# A Helical Minibinder on a Bacterial Methyltransferase Domain: A Study in Substitutions

The target is a methyltransferase type 11 domain-containing protein from Bacteria. Enzymes of this family typically transfer methyl groups from S-adenosylmethionine. The binder is a minibinder of 69 residues, mostly helical.

Target sequence: MLDVGGGTGVHAEWLARDGHTVHLLDLVPAHVEAASVLPGVTAQIGDARDLPVPDASSDVVLMLGPLYHLTDPDDRARALTEARRVLRPGGLLAAAGISRYLSAMETGTDGRLDEDLLPSVEAVIATGRYDGHVGFTTTHWHTADELRAEIRAAGYADIEVYGVEGPTWPALDVAGLAEFPTRVPAALHCARLVEQDPLLINASAHLLAIAKS

Starting binder sequence: RFKRLSELSDDELEAFLARELRRRKFYRSPVYRIIRGALGESEPSAEDYEYFIGGDDDDELRALADEFL

The two are predicted to dock like this:
């Protein structure tokens, strides 16, 4: 399977542990170097928009990081089309996004949401353009409907979108380190109950789309 | 106010890294389950949960600090 934008191999590592053969692509040389030492993982420099992999050569493509870094919608479409090119017919895409509502829920929960932050939080909800107002670099944040529509436009079928964390992740953010492991099982149950509920899907911090080539 | 990581006090930096570690631990488990399900594989075990959520927080915080600083 192909892990596109896989960083240091956080996901590649558990996939290889499960017995999968994983090839990882990343733009950062230090990430590729770190991933290359993982058992069952091969790694090389690669761009999601021009994958150095033959047509129909992979059963699975993971895009768990690159889409939200591609702030130009044409670049996201190119990455999704390239992933479809390298997938065998009926192959699996797993693609992640960031919810447009992440910073509203984060800053509303920890008390930072004030008149200074409101314009930036409103803007990312309205447009998906994230300016960095709660840290990290500029990115594009999605709704579940937007992520589904982009994947459909790239020619995928059988598209399912999941809310990853469910609605309770902000409470875990403010919990102390001693309380976190005791609360996680209940939070995971909640996340699973509502992961495809259209009323709550965008309340997750991350979105995960599963689709067929 | 927005602060750069280099401008944080030791207490502020520790709080930031602890939150980042919790987010990473929590995120990984549903992603793993959903992908395994899509592959037609079995549900994650209790040991799989411990793999993602467990660990020595002090060692992990140190490694995460090295990543950001």
């Amino acid at each position: 399977m192909l892990d596109v934008g896989g960083g240091t191999g956080v996901h590649a590592e558990w996939l290889a542990r499960d017995g999968h053969t994983v090839h990882l692509l990343d733009l950062v040389p230090a990430h590729v170097e770190a991933a290359s030492v993982l058992p069952g993982v091969t790694a090389q420099i690669g761009d999601a928009r021009d994958l150095p992999v033959p047509d129909a050569s992979s059963d699975v493509v993971l895009m768990l990081g690159p889409l939200y870094h591609l702030t130009d919608p044409d670049d996201r479409a190119r990455a999704l089309t390239e992933a479809r090119r390298v997938l065998r017919p009926g192959g699996l895409l797993a693609a992640a996004g960031i919810s447009r509502y992440l910073s509203a829920m984060e800053t509303g929960t920890d008390g930072r949401l004030d008149e200074d932050l409101l314009p930036s939080v409103e803007a990312v909800i309205a447009t998906g353009r994230y300016d960095g107002h709660v840290g990290f670099t500029t990115t594009h944040w999605h709704t579940a409907d937007e992520l589904r529509a982009e994947i459909r436009a790239a020619g995928y079928a059988d598209i399912e979108v999941y809310g990853v964390e469910g609605p309770t992740w902000p409470a875990l953010d403010v919990a102390g380190l001693a309380e976190f492991p005791t609360r996680v099982p209940a939070a995971l149950h909640c996340a699973r109950l509502v992961e495809q509920d259209p009323l709550l899907i965008n309340a997750s911090a991350h979105l995960l789309a599963i689709a067929k080539s | 106010r927005f602060k750069r990581l280099s401008e944080l006090s030791d207490d502020e930096l520790e709080a930031f890294l602890a939150r980042e570690l919790r987010r990473r631990k929590f995120y990984r488990s549903p992603v793993y389950r959903i992908i395994r399900g899509a592959l037609g594989e079995s549900e994650p075990s209790a040991e799989d949960y411990e793999y993602f959520i467990g660990g020595d927080d002090d060692d992990e915080l140190r490694a995460l600090a090295d990543e950001f600083l």

The site on the target mixes greasy and charged surface. Trp14, Leu172, Phe180, Val184 and Leu188 offer nonpolar packing; Asp18, Glu106, Asp173 and Glu195 carry negative charge, and Arg17, Arg112 and Arg192 positive charge. The binder meets this surface mainly through its helix 2, with helix 3 and the loop between them alongside. Structures and binding changes alike are a model's computed expectations; nothing here was measured.

Each variant is compared with the parent sequence, meaning the best design so far.

## 1. Arg22 to Lys

This single substitution, in binder helix 2, improves predicted binding, and Lys22 is carried forward. In the parent sequence, the Arg22 side chain hydrogen-bonds to the backbone of the target's Leu172, Asp173 and Ala175 and packs on Leu177 and Phe180. Lys22 keeps all of this and adds packing on Asp173. Elsewhere, binder Asp48 gains a salt bridge with target Arg17, while binder Phe26 loses Val184. Both side chains are positive, so the smaller Lys may simply fit better here; the contacts explain only part of the gain.

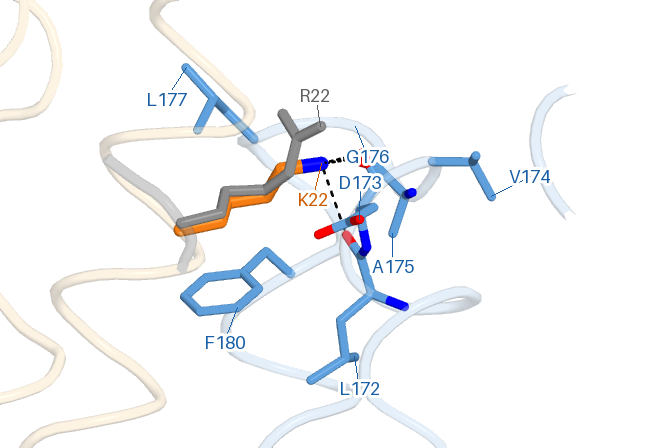
Arg22 to Lys, with the old side chain in gray, the new one in orange and target residues including Leu172, Asp173, Ala175 and Phe180 in blue. The close-ups each come from a single predicted structure, whose polar contacts are dashed; some don't hold up in repeat predictions, and the text doesn't count them.

## 2. Arg1 to Thr

Replacing the binder's first residue leaves predicted binding unchanged, and the parent sequence stands. Neither Arg1 nor Thr1 makes a steady contact with the target, although neighboring Phe2 picks up packing on target Gly135. A position that touches nothing probably has little to lose when its charge is removed.

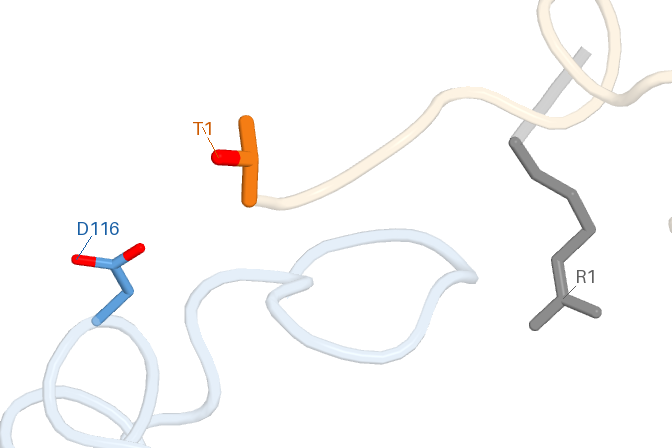
Arg1 to Thr, with the old binder laid onto the new pose and target Asp116 drawn.

## 3. Glu41 to Asn and Leu61 to Met

This pair ranks lower in the prediction and is not kept. Glu41, in the loop after helix 2, hydrogen-bonds to target His20 despite sitting near the like charge of target Asp18. Asn41 relieves that repulsion but has only a marginal contact with His20. In helix 4, Leu61 packs on target Leu177, and Met61 makes no steady contact. The loss may reflect both missing contacts, and the variant cannot separate them.

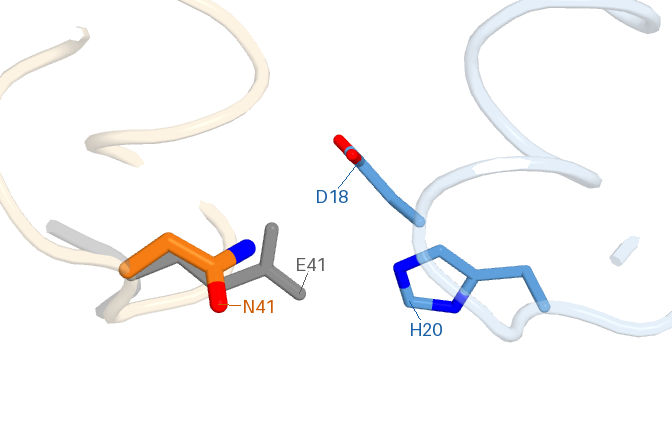
Glu41 to Asn, shown with target Asp18 and His20.

## 4. Glu41 to Asp and Asp48 to Leu

The calculation disfavors this variant too, so the parent sequence is retained. Asp41 stays close to target Asp18, like charge against like, but loses the hydrogen bond to His20. In helix 3, Asp48 forms a salt bridge with target Arg17; Leu48 has no charge to offer and no steady contact. Asp is shorter than Glu, which may be why it no longer engages His20, though the share of each substitution in the loss is unknown.

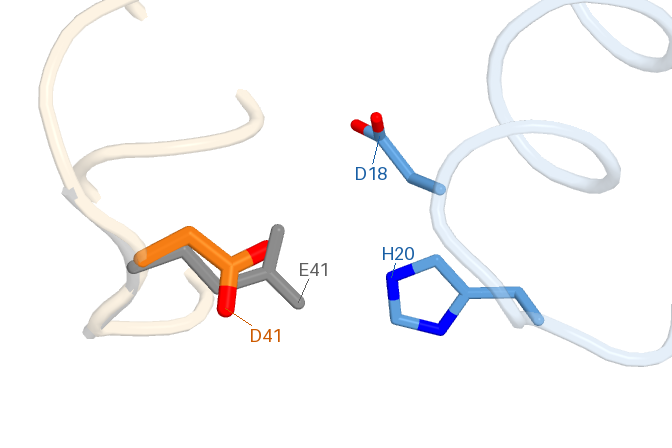
Glu41 to Asp, shown with target Asp18 and His20.

## 5. Tyr32 to Lys and Leu61 to Phe

Predicted binding is reduced, and neither substitution is adopted. Tyr32, in helix 2, packs on target Trp14 and Asp18 and hydrogen-bonds to Asp18. Lys32 keeps only the Trp14 packing; despite its positive charge, no salt bridge with Asp18 appears. Phe61 loses Leu61's contact with target Leu177. Farther off, binder Lys25 leaves Phe180, and Asp48 and Tyr51 both lose Arg17, while Arg36 gains Trp14. Losing an aromatic side chain beside Trp14 may contribute.

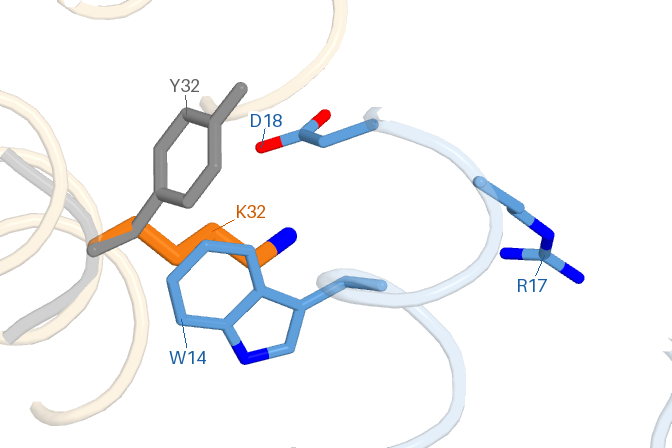
Tyr32 to Lys, shown with target Trp14, Arg17 and Asp18.

## 6. Val31 to Asn and Ile53 to Lys

This variant comes out behind in the prediction, leaving the parent sequence in place. Val31, in helix 2, packs on target Val164, and Asn31 still does. Ile53, in helix 3, packs on target Pro181 and Val184, whereas Lys53 makes no steady contact. Binder Leu39 gains Val60 and Tyr51 gains a hydrogen bond to Glu13, but Ile35 loses Ala94. Both substitutions put polar groups where the target is nonpolar, a plausible reason for the loss.

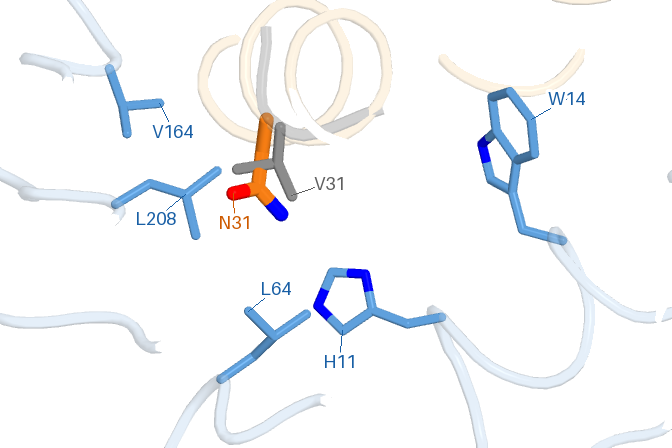
Val31 to Asn, shown with target residues including His11, Trp14, Val164 and Leu208.

## 7. Arg1 to Leu, Ala38 to Leu, Leu39 to Pro and Leu61 to Glu

The predicted loss is large, and all four substitutions are dropped. In the parent sequence, Ala38 packs on target Leu92 and Ile210, Leu39 on Leu92, and Leu61 on Leu177; Arg1 has no steady contact. The model gives no dependable bound arrangement for the variant, so its new contacts cannot be read. Proline is generally a poor fit within a helix, which makes position 39 a suspect, but four simultaneous changes leave the cause open.

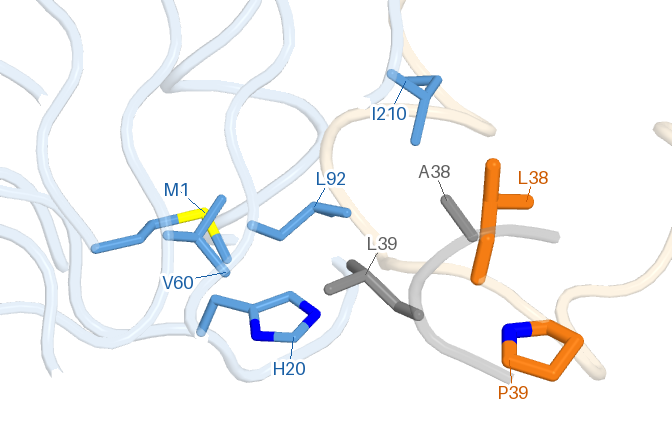
Ala38 to Leu and Leu39 to Pro, with the variant laid onto the earlier design's pose and target residues including Val60, Leu92 and Ile210 drawn.

## 8. Tyr49 to Trp and Leu61 to Phe

The variant ranks lower in the calculation, and the parent sequence stays. Tyr49, in helix 3, packs on target Leu188. The larger Trp49 reaches Val184 and Pro185 as well, and binder Tyr27 gains His11. Against this, Phe61 loses the packing on target Leu177. The contacts do not clearly explain the result: more packing at position 49 does not bring a better prediction.

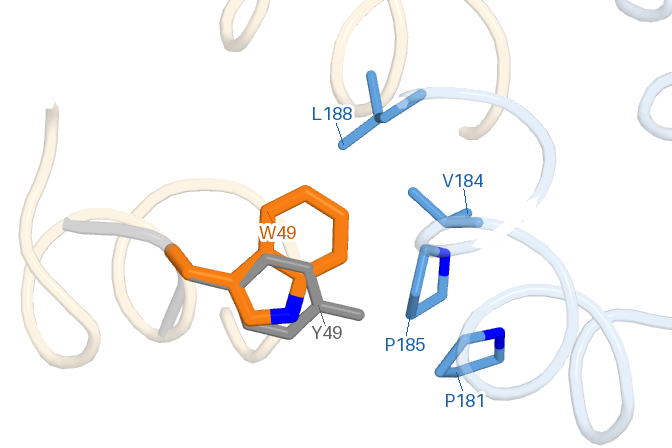
Tyr49 to Trp, shown with target Pro181, Val184, Pro185 and Leu188.

## 9. Tyr49 to Leu and Leu61 to Asp

This combination is also disfavored by the calculation and goes no further. Leu49 loses the packing on target Leu188, and Asp61 loses that on Leu177. Two salt bridges disappear as well: binder Arg19 with target Glu106, and binder Asp48 with target Arg17. Leu is smaller than Tyr and Asp is charged, so both may suit their nonpolar neighbors less well.

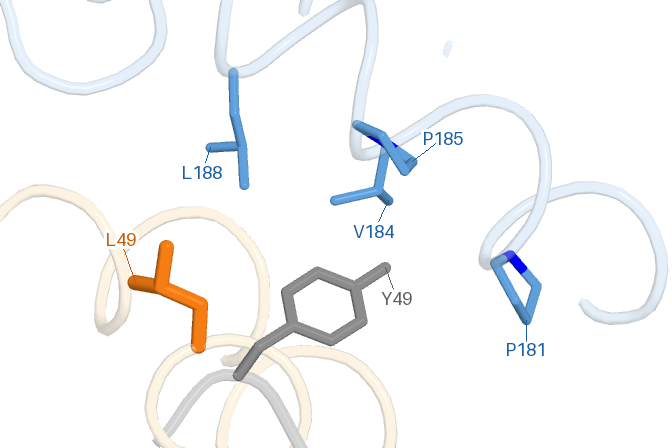
Tyr49 to Leu, shown with target Pro181, Val184, Pro185 and Leu188.

## 10. Lys25 to Leu and Tyr49 to Phe

Again predicted binding is reduced, with nothing carried forward. Lys25, in helix 2, packs on target Phe180; Leu25 has only a slight contact with Leu188. Phe49, which differs from Tyr by a single hydroxyl, no longer holds a steady contact with Leu188. Binder Lys22 gains Leu172, but Arg19 loses both its salt bridge with Glu106 and its packing on Asp173. That lost charge pairing may matter as much as the substituted positions.

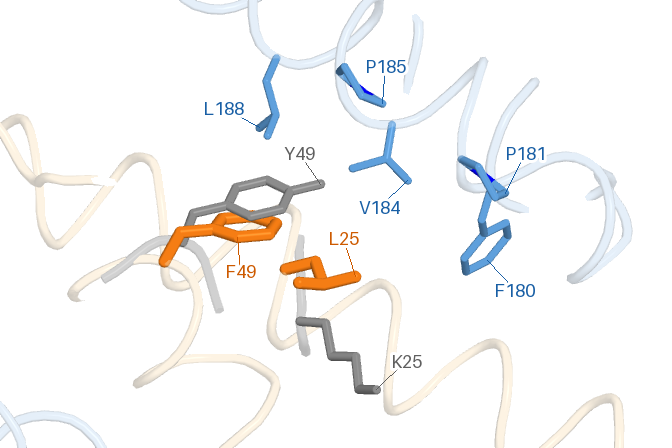
Lys25 to Leu and Tyr49 to Phe, shown with target residues including Phe180, Val184 and Leu188.

## 11. Arg28 to Lys, Tyr32 to Phe, Glu41 to Ala and Tyr51 to Asn

The four together give a predicted loss, so the parent sequence is unchanged. Lys28 packs on target His11 instead of Val10. Phe32 keeps Trp14 but gives up the hydrogen bond to Asp18. Ala41 loses His20, and Asn51 retains only a faint contact with Arg17, on which Tyr51 packs. Binder Arg19 also loses its salt bridge with Glu106, and Lys22 its hydrogen bonds to the backbone of Leu172 and Asp173. The shared thread may be lost polar contacts, without singling out one position.

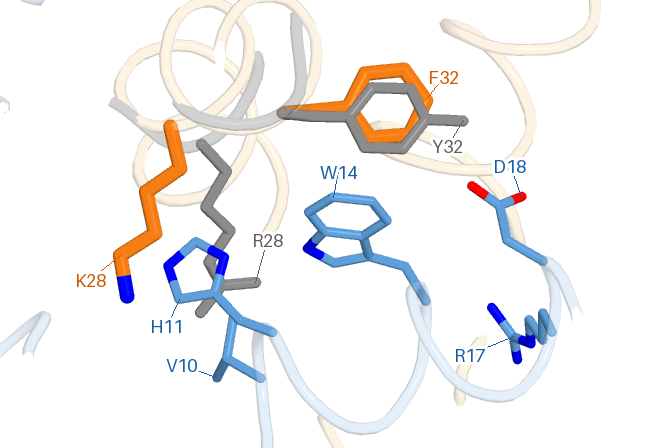
Tyr32 to Phe and Arg28 to Lys, shown with target residues including Val10, His11, Trp14 and Asp18.

## 12. Arg4 to Trp and Arg28 to Pro

This variant comes out ahead in the prediction and becomes the new parent sequence, with Trp4 and Pro28. Arg4, in helix 1, makes no steady contact, whereas Trp4 packs on target Phe136, where binder Phe16 now joins it. Pro28 gives up Arg28's packing on Val10. Phe26 gains Val184 and Tyr27 gains His11, while Pro30 loses Leu188, Ile35 loses Trp14 and Asp48 loses Arg17. New aromatic packing around Phe136 is a likely contributor, though the pair is not separated.

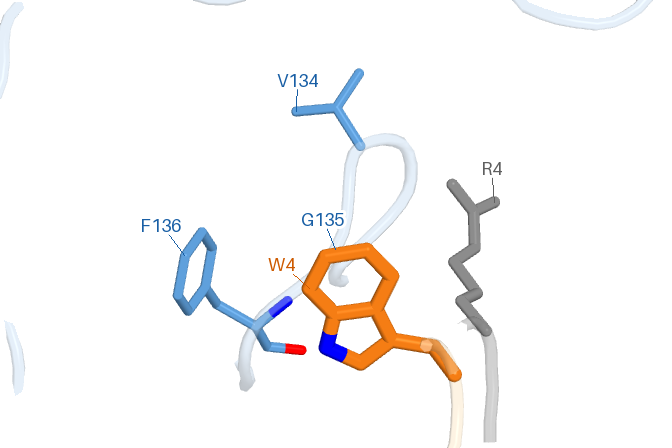
Arg4 to Trp, with the old binder laid onto the new pose and target Val134, Gly135 and Phe136 drawn.

## 13. Phe26 to Tyr, Pro28 to Asn, Pro30 to Ala and Ile35 to Leu

Predicted binding improves again, and all four helix 2 substitutions are carried forward. Tyr26 keeps Phe26's broad packing, including target Leu172, Phe180 and Leu188, and its side chain adds hydrogen bonds to the backbone of Glu165 and Ala187. Asn28 packs on Val10 and His11 and hydrogen-bonds to His11, where Pro28 has no steady contact. Ala30 keeps Val164; Leu35 trades Ala94 for Trp14 and Leu62. Some neighboring contacts shift both ways. Added polar contacts without lost packing may account for the gain, but no single substitution can claim it.

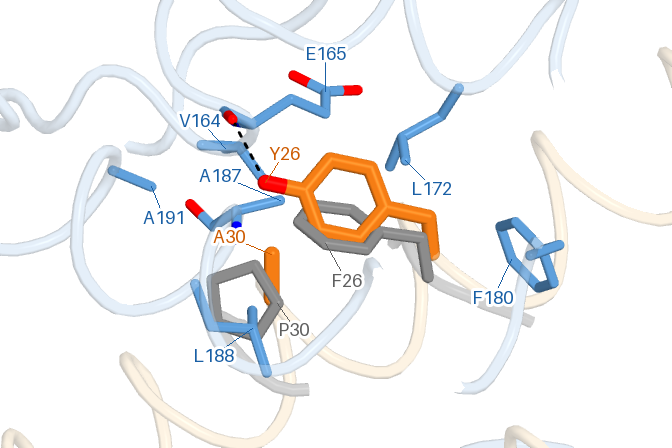
Phe26 to Tyr and Pro30 to Ala, shown with target residues including Val164, Glu165, Phe180 and Ala187.

## 14. Gly37 to Gln and Tyr51 to Glu

The prediction is essentially level with the parent sequence, which is retained. Gln37, in helix 2, makes only faint contacts with target Tyr162, Arg192 and Glu195. Tyr51 packs on Val10, Glu13, Trp14 and Arg17 and hydrogen-bonds to Glu13 and to the backbone of Val10. Glu51 replaces this with a salt bridge to Arg17, but lies near the like charge of Glu13. These opposing effects may roughly cancel.

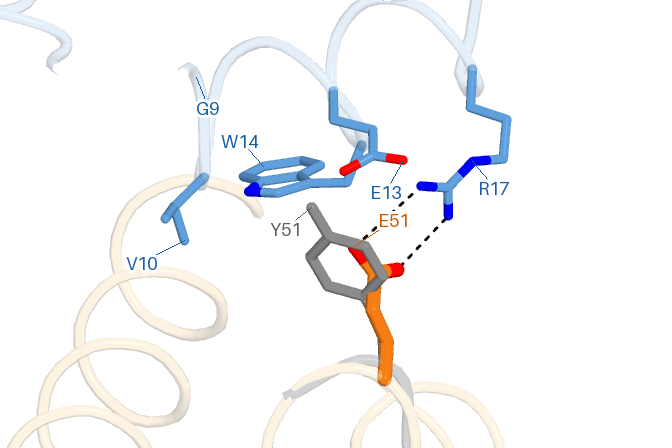
Tyr51 to Glu, shown with target residues including Val10, Glu13, Trp14 and Arg17.

## 15. Phe2 to Tyr, Lys22 to Arg, Tyr26 to Phe and Tyr51 to Arg

Here the calculation predicts a loss, and none of the four is kept. Tyr2 packs on target His133 rather than Phe136. Arg22 retains a hydrogen bond to the backbone of Asp173 but not those to Leu172 and Ala175. Phe26 loses the hydrogen bonds to the backbone of Glu165 and Ala187, and Arg51 keeps Trp14 but sits close to the like charge of Arg17. Fewer hydrogen bonds and the new repulsion plausibly combine.

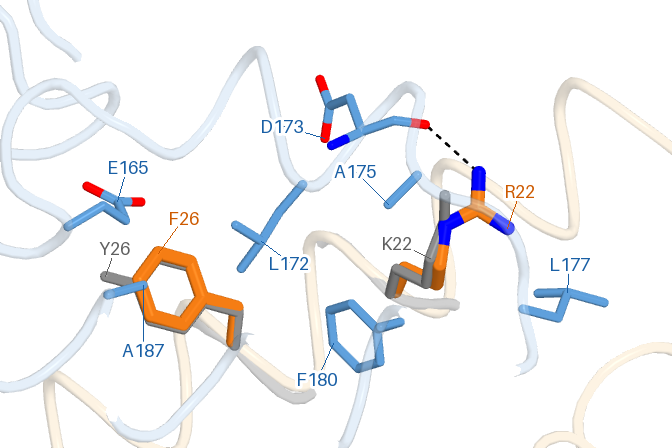
Tyr26 to Phe and Lys22 to Arg, shown with target residues including Glu165, Leu172, Asp173 and Ala187.

## 16. Gly37 to Gln and Gly54 to Thr

Predicted binding is unchanged, and the parent sequence remains. Gln37 now hydrogen-bonds to target Tyr162, while position 54, in the loop after helix 3, makes no steady contact either way. Binder Ile34 gains Ile210, but Tyr26 loses Val184 and Ile53 loses Phe180. The new hydrogen bond may be offset by those small packing losses.

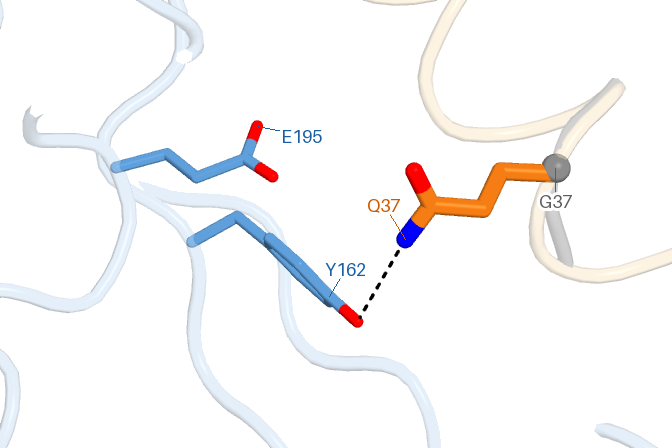
Gly37 to Gln, shown with target Tyr162 and Glu195.

## 17. Trp4 to Arg, Lys22 to Arg, Tyr26 to Phe and Asn28 to Arg

This variant ranks lower in the prediction, and the parent sequence holds. Arg4 loses Trp4's packing on target Gly135, and binder Phe16 and Glu20 lose Phe136. Arg22 again keeps only the hydrogen bond to the backbone of Asp173, and Phe26 again lacks those to Glu165 and Ala187. Arg28 packs on Val10 but gives up His11. The loss fits the missing aromatic and polar contacts, without ranking them.

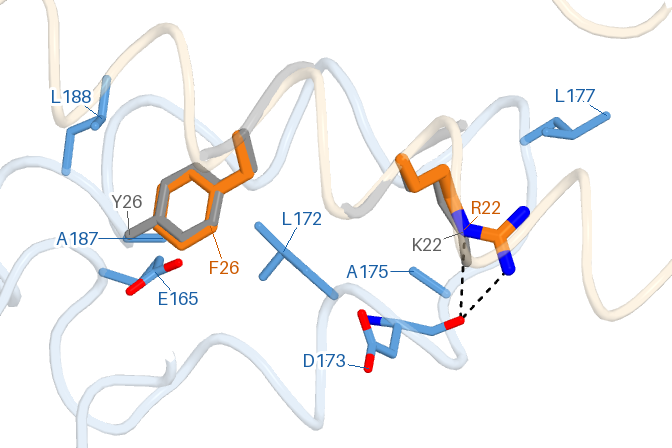
Tyr26 to Phe and Lys22 to Arg, shown with target residues including Glu165, Asp173, Ala175 and Leu188.

## The best design

The overall best is the variant of section 13. It carries Trp4, Lys22, Tyr26, Asn28, Ala30 and Leu35, and its predicted gain over the starting design is large.

Final binder sequence: RFKWLSELSDDELEAFLARELKRRKYYNSAVYRILRGALGESEPSAEDYEYFIGGDDDDELRALADEFL

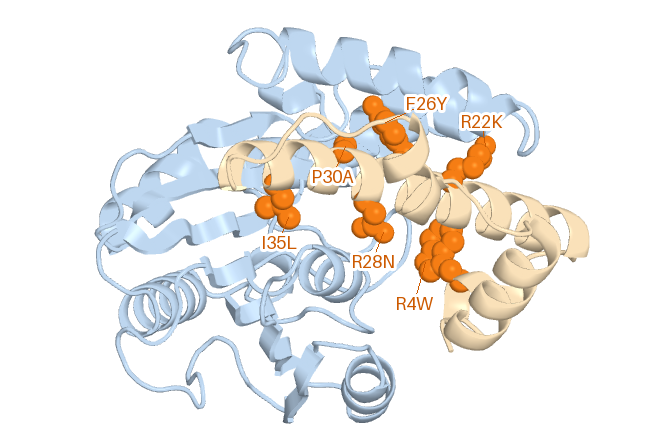
The whole final complex, with the target in pale blue, the binder in pale orange and the side chains that differ from the start as orange spheres.

## What this target wants from a binder

The predictions favor a helix 2 that combines nonpolar packing with well-placed polar groups. Position 22 has the clearest evidence: Lys is favored over Arg when tested alone. At position 26, an aromatic side chain covers the target's Leu172, Phe180 and Leu188, and Tyr appears preferable to Phe because it also hydrogen-bonds to the backbone. Asn28 suits His11, and Trp4 suits the surface around Gly135 and Phe136. These three preferences rest on combined substitutions and stay provisional.

Tyr32 beside Trp14, Tyr49 beside Leu188 and Ile53 beside Pro181 and Val184 are best left alone, since every variant altering them ranks lower, always in company with other changes. The same caution covers Glu41 and Leu61, although their contacts with His20 and Leu177 are absent from the final complex. Position 51 accepts Tyr or Glu, while Arg invites repulsion from Arg17. Positive side chains at 19, 23 and 36 answer the target's Glu106, Asp173 and Asp18 and seem worth preserving, though none is tested directly.

What to avoid is charge against the nonpolar patches, like charge near Arg17, and proline late in helix 2, the last suspected rather than shown. Thr1 and Gln37 appear tolerated but bring no predicted gain.